Side-chain recognition between a minibinder and dynein light chain roadblock

Target, dynein light chain roadblock: KRHSSKENGIIVVNTEGIPIKSTMDIPTTTQYASLMHSFILKAWSTVHEIDPQNDLTFLRIRSKKNEMMVAPDKDYSLIVIQNPTE

Starting minibinder, 70 residues: PSKKEIKRIAEAQFEADAADFERPVNSQLKILLRNGDINKKEFKELYSFKELFVRRARKRFKKNLKARLQ

Here is the predicted structure of the unmutated complex.
């Protein structure tokens, strides 16, 4: 059994928020994909609503215990979950 | 500042932001491969996805920048 952190991972989702690739287990992947898809769409719309000539490039969410990074795209989104270095 | 200078500054900022995104992703991919969480095929696929996302983001950025400078 591997000894890697369970809080680190990479997930690729399609335009509907369905994971097409993941390094994480199924329950974790499903939770992140669903929640992040909704958030990414809102972030994208927020950026555009504030300035229609602007566009979302990268999204980074830093919390107490980890960091989530997103590269959004019209066909897919790349989601990276990174545990801070101890 | 000229339009050419504004463009150069904005492009440098985008590349810095892109590097800030890519660096941790590349590091994560290497760790996942070393630990056996992904195999070499999966590493190449995820790396290719990261390259595609950044390339498309750069394309959108340049298109938007051109429109704003006209």
């Amino acid at each position: 059994k591997r000894h890697s952190s369970k809080e680190n991972g990479i997930i690729v989702v399609n335009t509907e928020g369905i994971p097409i690739k993941s390094t994480m287990d199924i329950p974790t992947t499903t939770q992140y994909a669903s929640l992040m898809h909704s958030f990414i769409l809102k972030a994208w719309s927020t950026v555009h609503e504030i300035d229609p000539q602007n566009d979302l490039t990268f999204l980074r969410i830093r919390s107490k215990k980890n960091e989530m990074m997103v590269a959004p795209d019209k066909d897919y989104s790349l989601i990276v979950i990174q545990n801070p270095t101890e | 500042p000229s339009k050419k200078e504004i463009k150069r500054i904005a492009e440098a900022q985008f590349e810095a932001d892109a590097a800030d995104f890519e660096r941790p992703v590349n590091s994560q991919l290497k760790i996942l491969l070393r630990n056996g969480d992904i195999n070499k095929k999966e590493f190449k696929e995820l790396y290719s996805f990261k390259e595609l996302f950044v390339r498309r983001a750069r394309k959108r950025f340049k298109k938007n920048l051109k429109a704003r400078l006209q």

The site lay across the target's strands, where I10, V12, M69, V70, A71, L78 and V80 formed a nonpolar surface. Neighbouring loops supplied the aromatic F58 and Y76 and the acidic D55, D73 and D75. The binder laid two helices against this face. All structures and changes in binding described here were computed, and none was measured.

1. The first variant combined F14L and N64Y. Binder F14, in helix 1, had rested against target T57 and F58, while N64, in helix 2, had only grazed target Q53 and D55. Predicted affinity stayed about the same, and the starting design remained the parent sequence. L14 made no steady contact, whereas Y64 lay against target Q53 and N54. A loss may have offset a gain, or neither mutation may have mattered much.

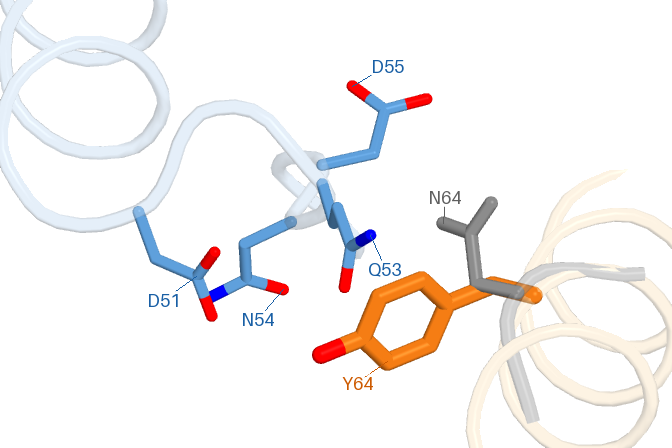
Binder mutation N64Y, with the old side chain in gray, the new one in orange and target D51, Q53, N54 and D55 in blue. Only one of the repeated predictions is pictured each time, with dashes for its possible hydrogen bonds; the text goes by what most predictions agree on, which may be fewer bonds.

2. F21Q replaced a helix 1 ring that had touched target F58, M69, V70, A71 and L78. The mutation was predicted to be harmful and was set aside. The binder could not be placed reliably, so no new contacts could be read. A polar amide was probably a poor substitute for a ring among nonpolar neighbours.

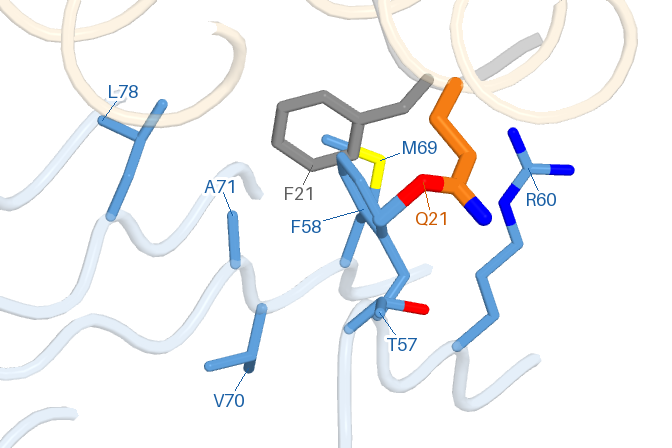
Binder mutation F21Q among target F58, M69, V70, A71 and L78.

3. A57G removed a helix 2 methyl group that had leaned on target F58. This was predicted to be harmless, though no advantage, and the parent sequence stood. G57 had no steady contact with the target, which suggested that the methyl group had contributed little.

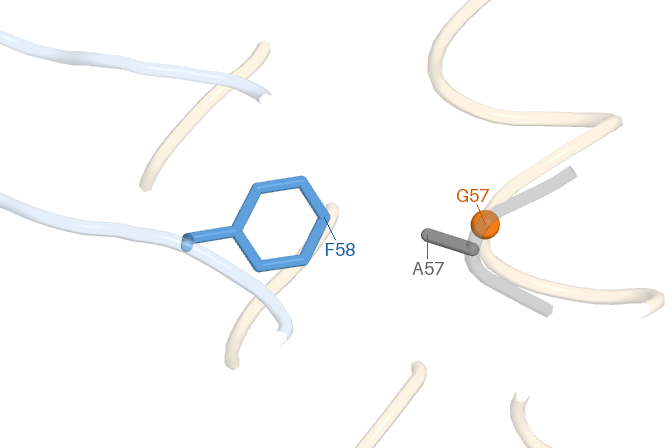
Binder mutation A57G beside target F58.

4. A18V and F21W enlarged two helix 1 side chains. Both had met target F58, and F21 had also reached target M69, V70, A71 and L78. The variant was about level with the parent sequence by the score and was not kept. V18 and W21 retained the same partners, while binder Q28 gained contact with target V80 and binder A57 lost target F58. The patch seemed to accept this extra nonpolar bulk without rewarding it.

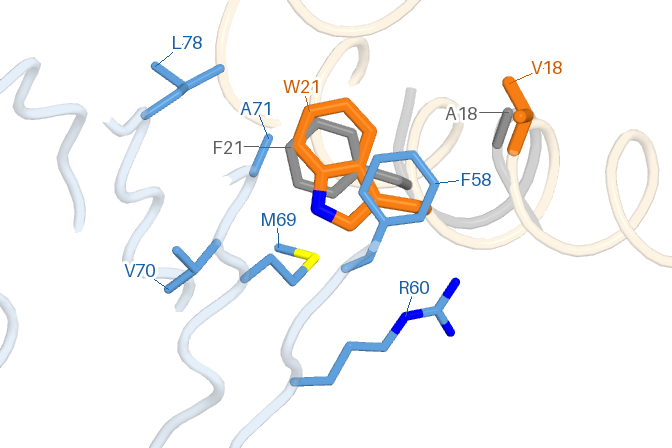
Binder mutations F21W and A18V with target F58, M69, V70, A71 and L78.

5. F53L changed a helix 2 residue that had lain against target A71, D73, Y76, S77 and L78. Predicted affinity rose sharply, and this variant became the parent sequence. L53 kept all those partners except Y76, and binder A57 lost its contact with target F58. The contacts alone did not explain so large a gain. Possibly the smaller, branched leucine fitted where the rigid ring had been crowded.

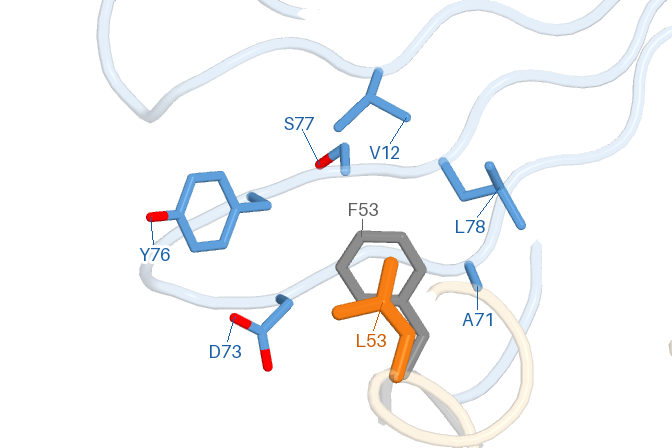
Binder mutation F53L among target A71, D73, Y76, S77 and L78.

6. D17E lengthened an acidic side chain in helix 1 that had only brushed target F58. Predicted binding was essentially unchanged, and the mutation was not retained. E17 formed a hydrogen bond to target T57. Such a bond may earn little when water can satisfy both partners equally well.

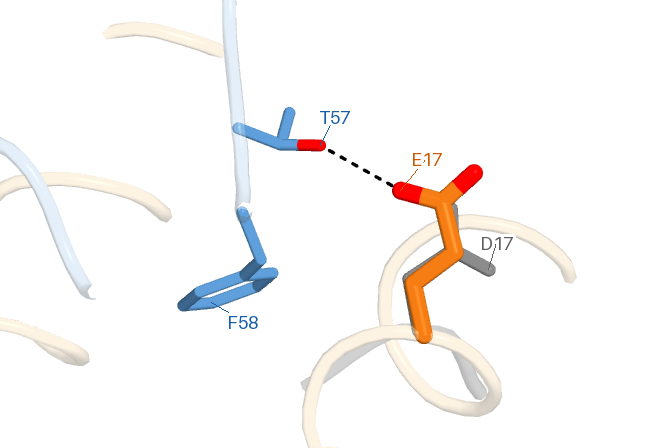
Binder mutation D17E near target T57 and F58.

7. L53H and R60V were made together in helix 2. L53 had contacted target A71, D73, S77 and L78, and binder R60 had formed salt bridges with target D55 and D73 and a hydrogen bond to the backbone of target P72. The variant was expected to be a far weaker binder and was dropped. No dependable model of the complex emerged. A polar ring at 53 and the loss of charge at 60 were both plausible causes, but their shares could not be separated.

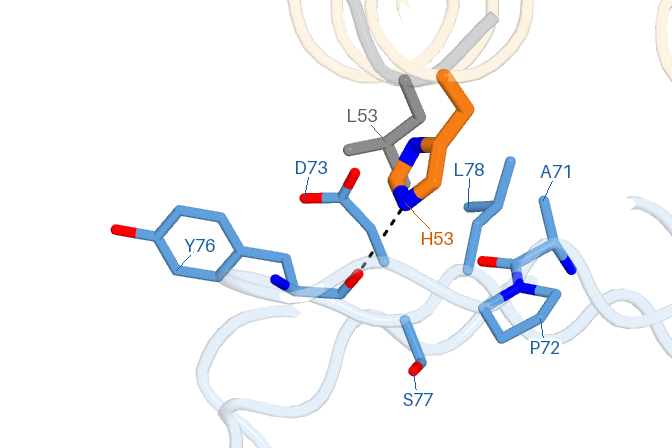
Binder mutation L53H with target A71, P72, D73, Y76, S77 and L78.

8. A18M was paired with E45R. A18 had sat against target F58, and E45, in helix 2, had made only glancing contact with target K21 in the parent sequence. Predicted affinity fell steeply, and neither mutation was kept. The binder's position on the target became uncertain. Methionine may have been too long for a space that had accepted valine, or arginine may have been repelled by the target lysine.

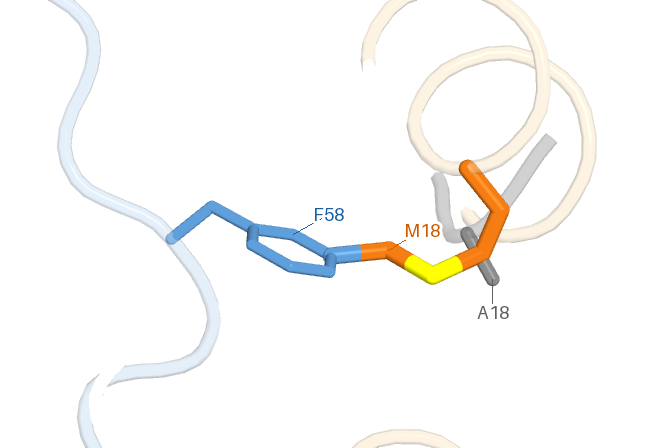
Binder mutation A18M next to target F58.

9. R56G removed a helix 2 side chain that had lain along target D73 and D75 and formed salt bridges with both. By the score the variant was inferior, so the parent sequence stood. G56 scarcely reached D73, although binder A57 regained contact with target F58. Lost charge pairing was the likely cost, and glycine may also have loosened the helix.

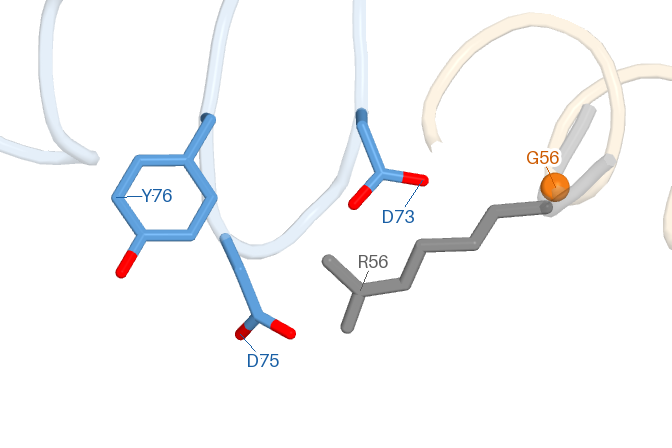
Binder mutation R56G opposite target D73, D75 and Y76.

10. F21N put a short amide in place of the ring that had covered target F58, M69, V70 and A71. It was predicted to be very harmful and was discarded. N21 reached only F58 and M69. Binder F14 lost target T57 and F58, and binder P24 lost target M69, although binder V25 gained target L78. Taken with the glutamine and tryptophan variants, this suggested that a large nonpolar residue at 21 helped to seat helix 1.

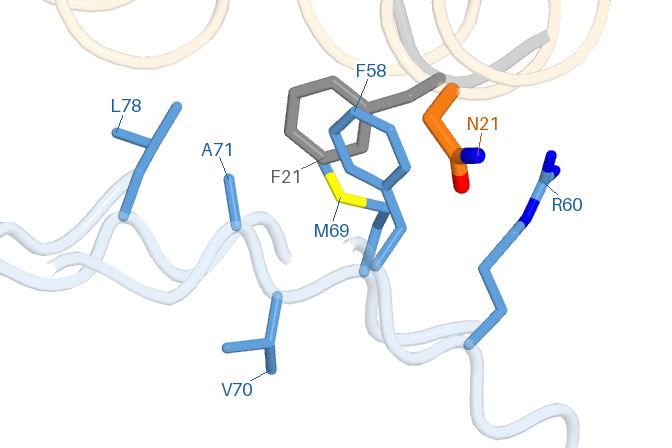
Binder mutation F21N among target F58, M69, V70, A71 and L78.

11. N64R introduced a positive charge where asparagine had skimmed target Q53, N54 and D55. Predicted affinity hardly moved, and the parent sequence was retained. R64 lay against target D55 and formed a salt bridge with it. Since binder R60 already paired with that aspartate, another arginine may have had little to add.

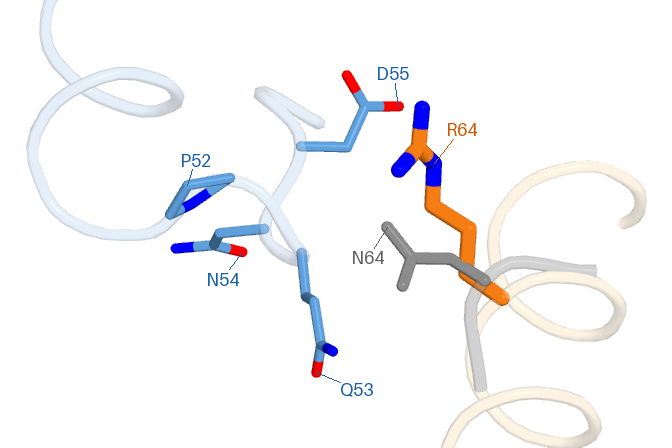
Binder mutation N64R beside target P52, Q53, N54 and D55.

12. R60H exchanged the binder arginine that had bridged target D55 and D73 and bonded to the backbone of target P72. A weaker binder was expected, and the mutation was left behind. H60 touched D55 and hydrogen-bonded to it, but both salt bridges and the backbone bond were gone, and binder F14 lost target T57. Histidine, shorter and mostly uncharged, probably could not span the two acidic loops.

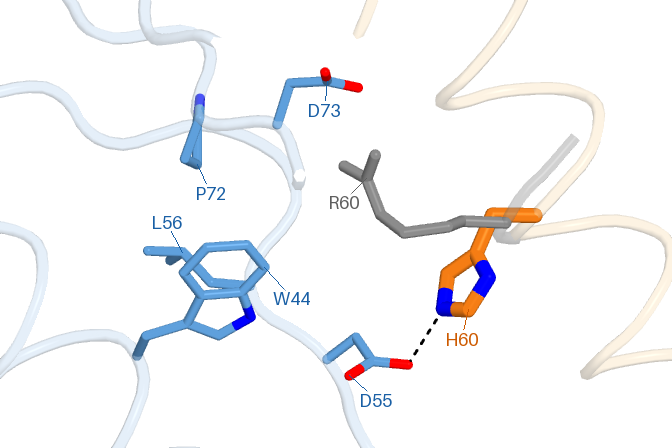
Binder mutation R60H with target D55, L56, P72 and D73.

13. D17L and Q28W made helix 1 more nonpolar. D17 had been at the fringe of target F58, while Q28 had touched target N8 and V80 and hydrogen-bonded to N8 and the backbone of target I81. The pair was far inferior by the score and was not carried forward. L17 remained marginal, and W28 rested on target N8 and Q82 without either hydrogen bond. The contacts pointed to position 28 as the likelier cause, but no variant isolated it.

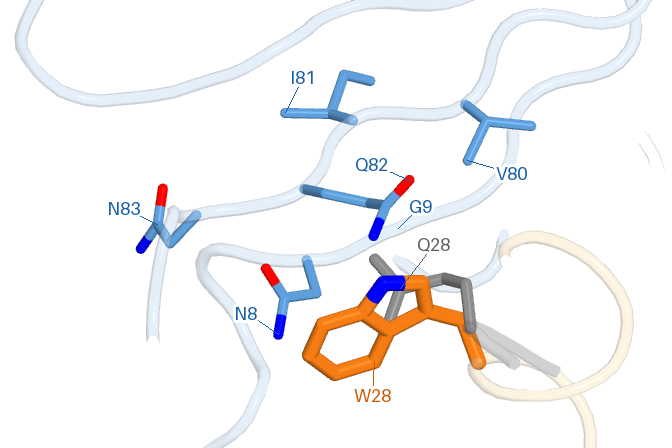
Binder mutation Q28W near target N8, G9, V80, I81 and Q82.

14. L32M accompanied R60M. L32, in helix 1, had met target G9, I10 and T23, and binder R60 had held target D55, D73 and the P72 backbone. Predicted affinity fell, leaving the parent sequence in place. M32 kept I10 and T23, while M60 merely rested against D55. The missing charge at 60 was a likely cause, in keeping with R60H, although a contribution from M32 could not be excluded.

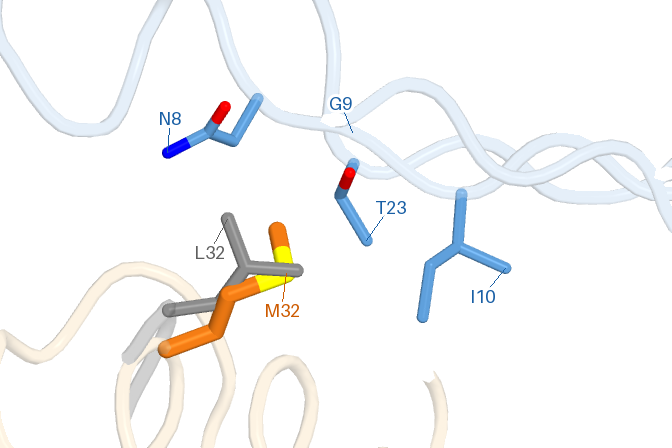
Binder mutation L32M with target N8, G9, I10 and T23.

15. P24A replaced a proline within helix 1 that had pressed on target M69. The mutation was predicted to be helpful and joined F53L in the parent sequence. A24 only brushed target M69, V80 and Q82. Binder D20 traded a backbone hydrogen bond for a salt bridge with target R60, and binder F21 reached target V80. Meanwhile binder Q28 lost its bond to the target I81 backbone, and binder K50 lost target L78. The benefit may have come from a more regular helix, since alanine supplies the backbone NH that proline lacks.

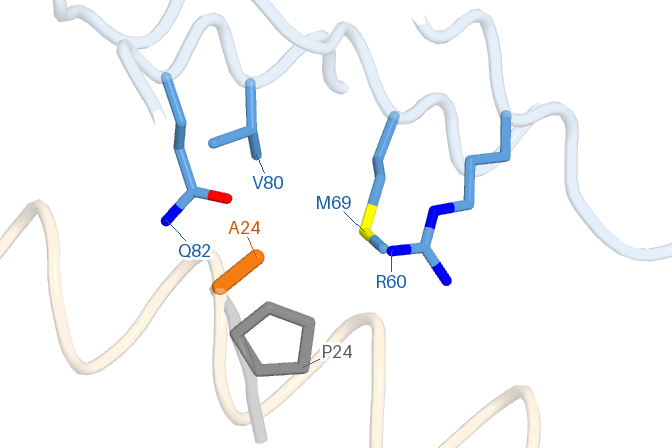
Binder mutation P24A near target R60, M69, V80 and Q82.

16. F49I and A57E both altered helix 2. F49 had spread across target V12, I20, K21 and Y76, and A57 had grazed target F58. This variant was expected to bind more weakly and was not adopted. I49 kept only V12 and K21, and E57 lay against target T57 and F58. Binder L53 lost target A71 and S77, while binder K50 regained target L78. Reduced coverage at 49 or a bulky acid at 57 could each have disturbed the seating of the helix.

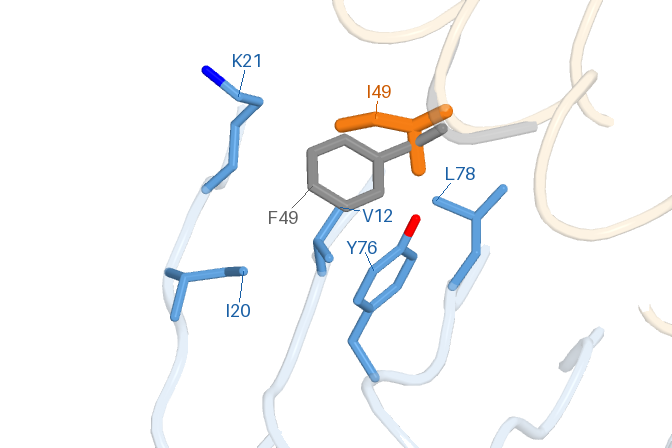
Binder mutation F49I among target V12, I20, K21, Y76 and L78.

17. L32N and N35D changed the end of helix 1. L32 had touched target I10 and T23, whereas N35 had had no steady partner. Predicted affinity rose, and both mutations entered the parent sequence. N32 kept only T23, but D35 formed a salt bridge with target K6, as did binder D37 in the adjoining loop. Binder Q28 gained contact with target G9 and a hydrogen bond to target Q82, while binder L53 lost target A71. The new polar pairings probably outweighed the lost nonpolar contact, though neither mutation was tested alone.

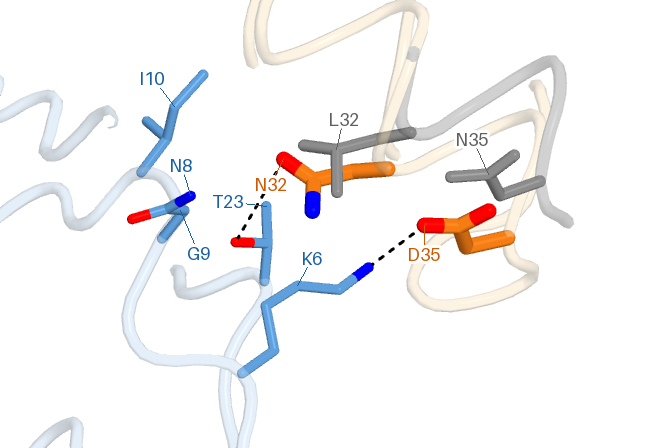
Binder mutations L32N and N35D with target K6, N8, G9, I10 and T23.

The best design overall carried P24A, L32N, N35D and F53L, and was expected to be a far stronger binder than the starting design. Its interface was modelled with confidence.

Final sequence: PSKKEIKRIAEAQFEADAADFERAVNSQLKINLRDGDINKKEFKELYSFKELLVRRARKRFKKNLKARLQ

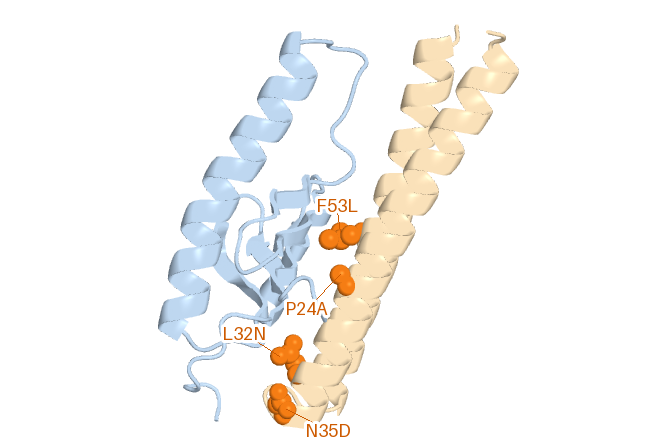
The whole final complex, with the target in pale blue, the binder in pale orange and the side chains that differ from the start as orange spheres.

The predictions favored a binder with a well-fitted nonpolar centre. Binder position 21 called for a large nonpolar ring over target F58, M69, V70 and A71, and position 53 did much better with leucine than with phenylalanine beside target S77 and L78. An aromatic residue at binder position 49, facing target V12 and Y76, also appeared useful, though that evidence came from a double mutation.

Around this centre, the predictions favored complementary charges and hydrogen bonds. Arginines at binder positions 56 and 60 answered target D55, D73 and D75, and alanine was preferred to proline at binder position 24. Paired mutations supported keeping a hydrogen-bonding glutamine at binder position 28, and combining asparagine at 32 with an aspartate at 35 facing target K6.

The clearest things to avoid in the binder, by these predictions, were polar amides at 21 and removal of either arginine. L53H with R60V, A18M with E45R, D17L with Q28W, and F49I with A57E were also disfavored as pairs. New contacts from binder positions 17 and 64 brought no evident gain, so an added contact was not in itself a sign of higher predicted affinity.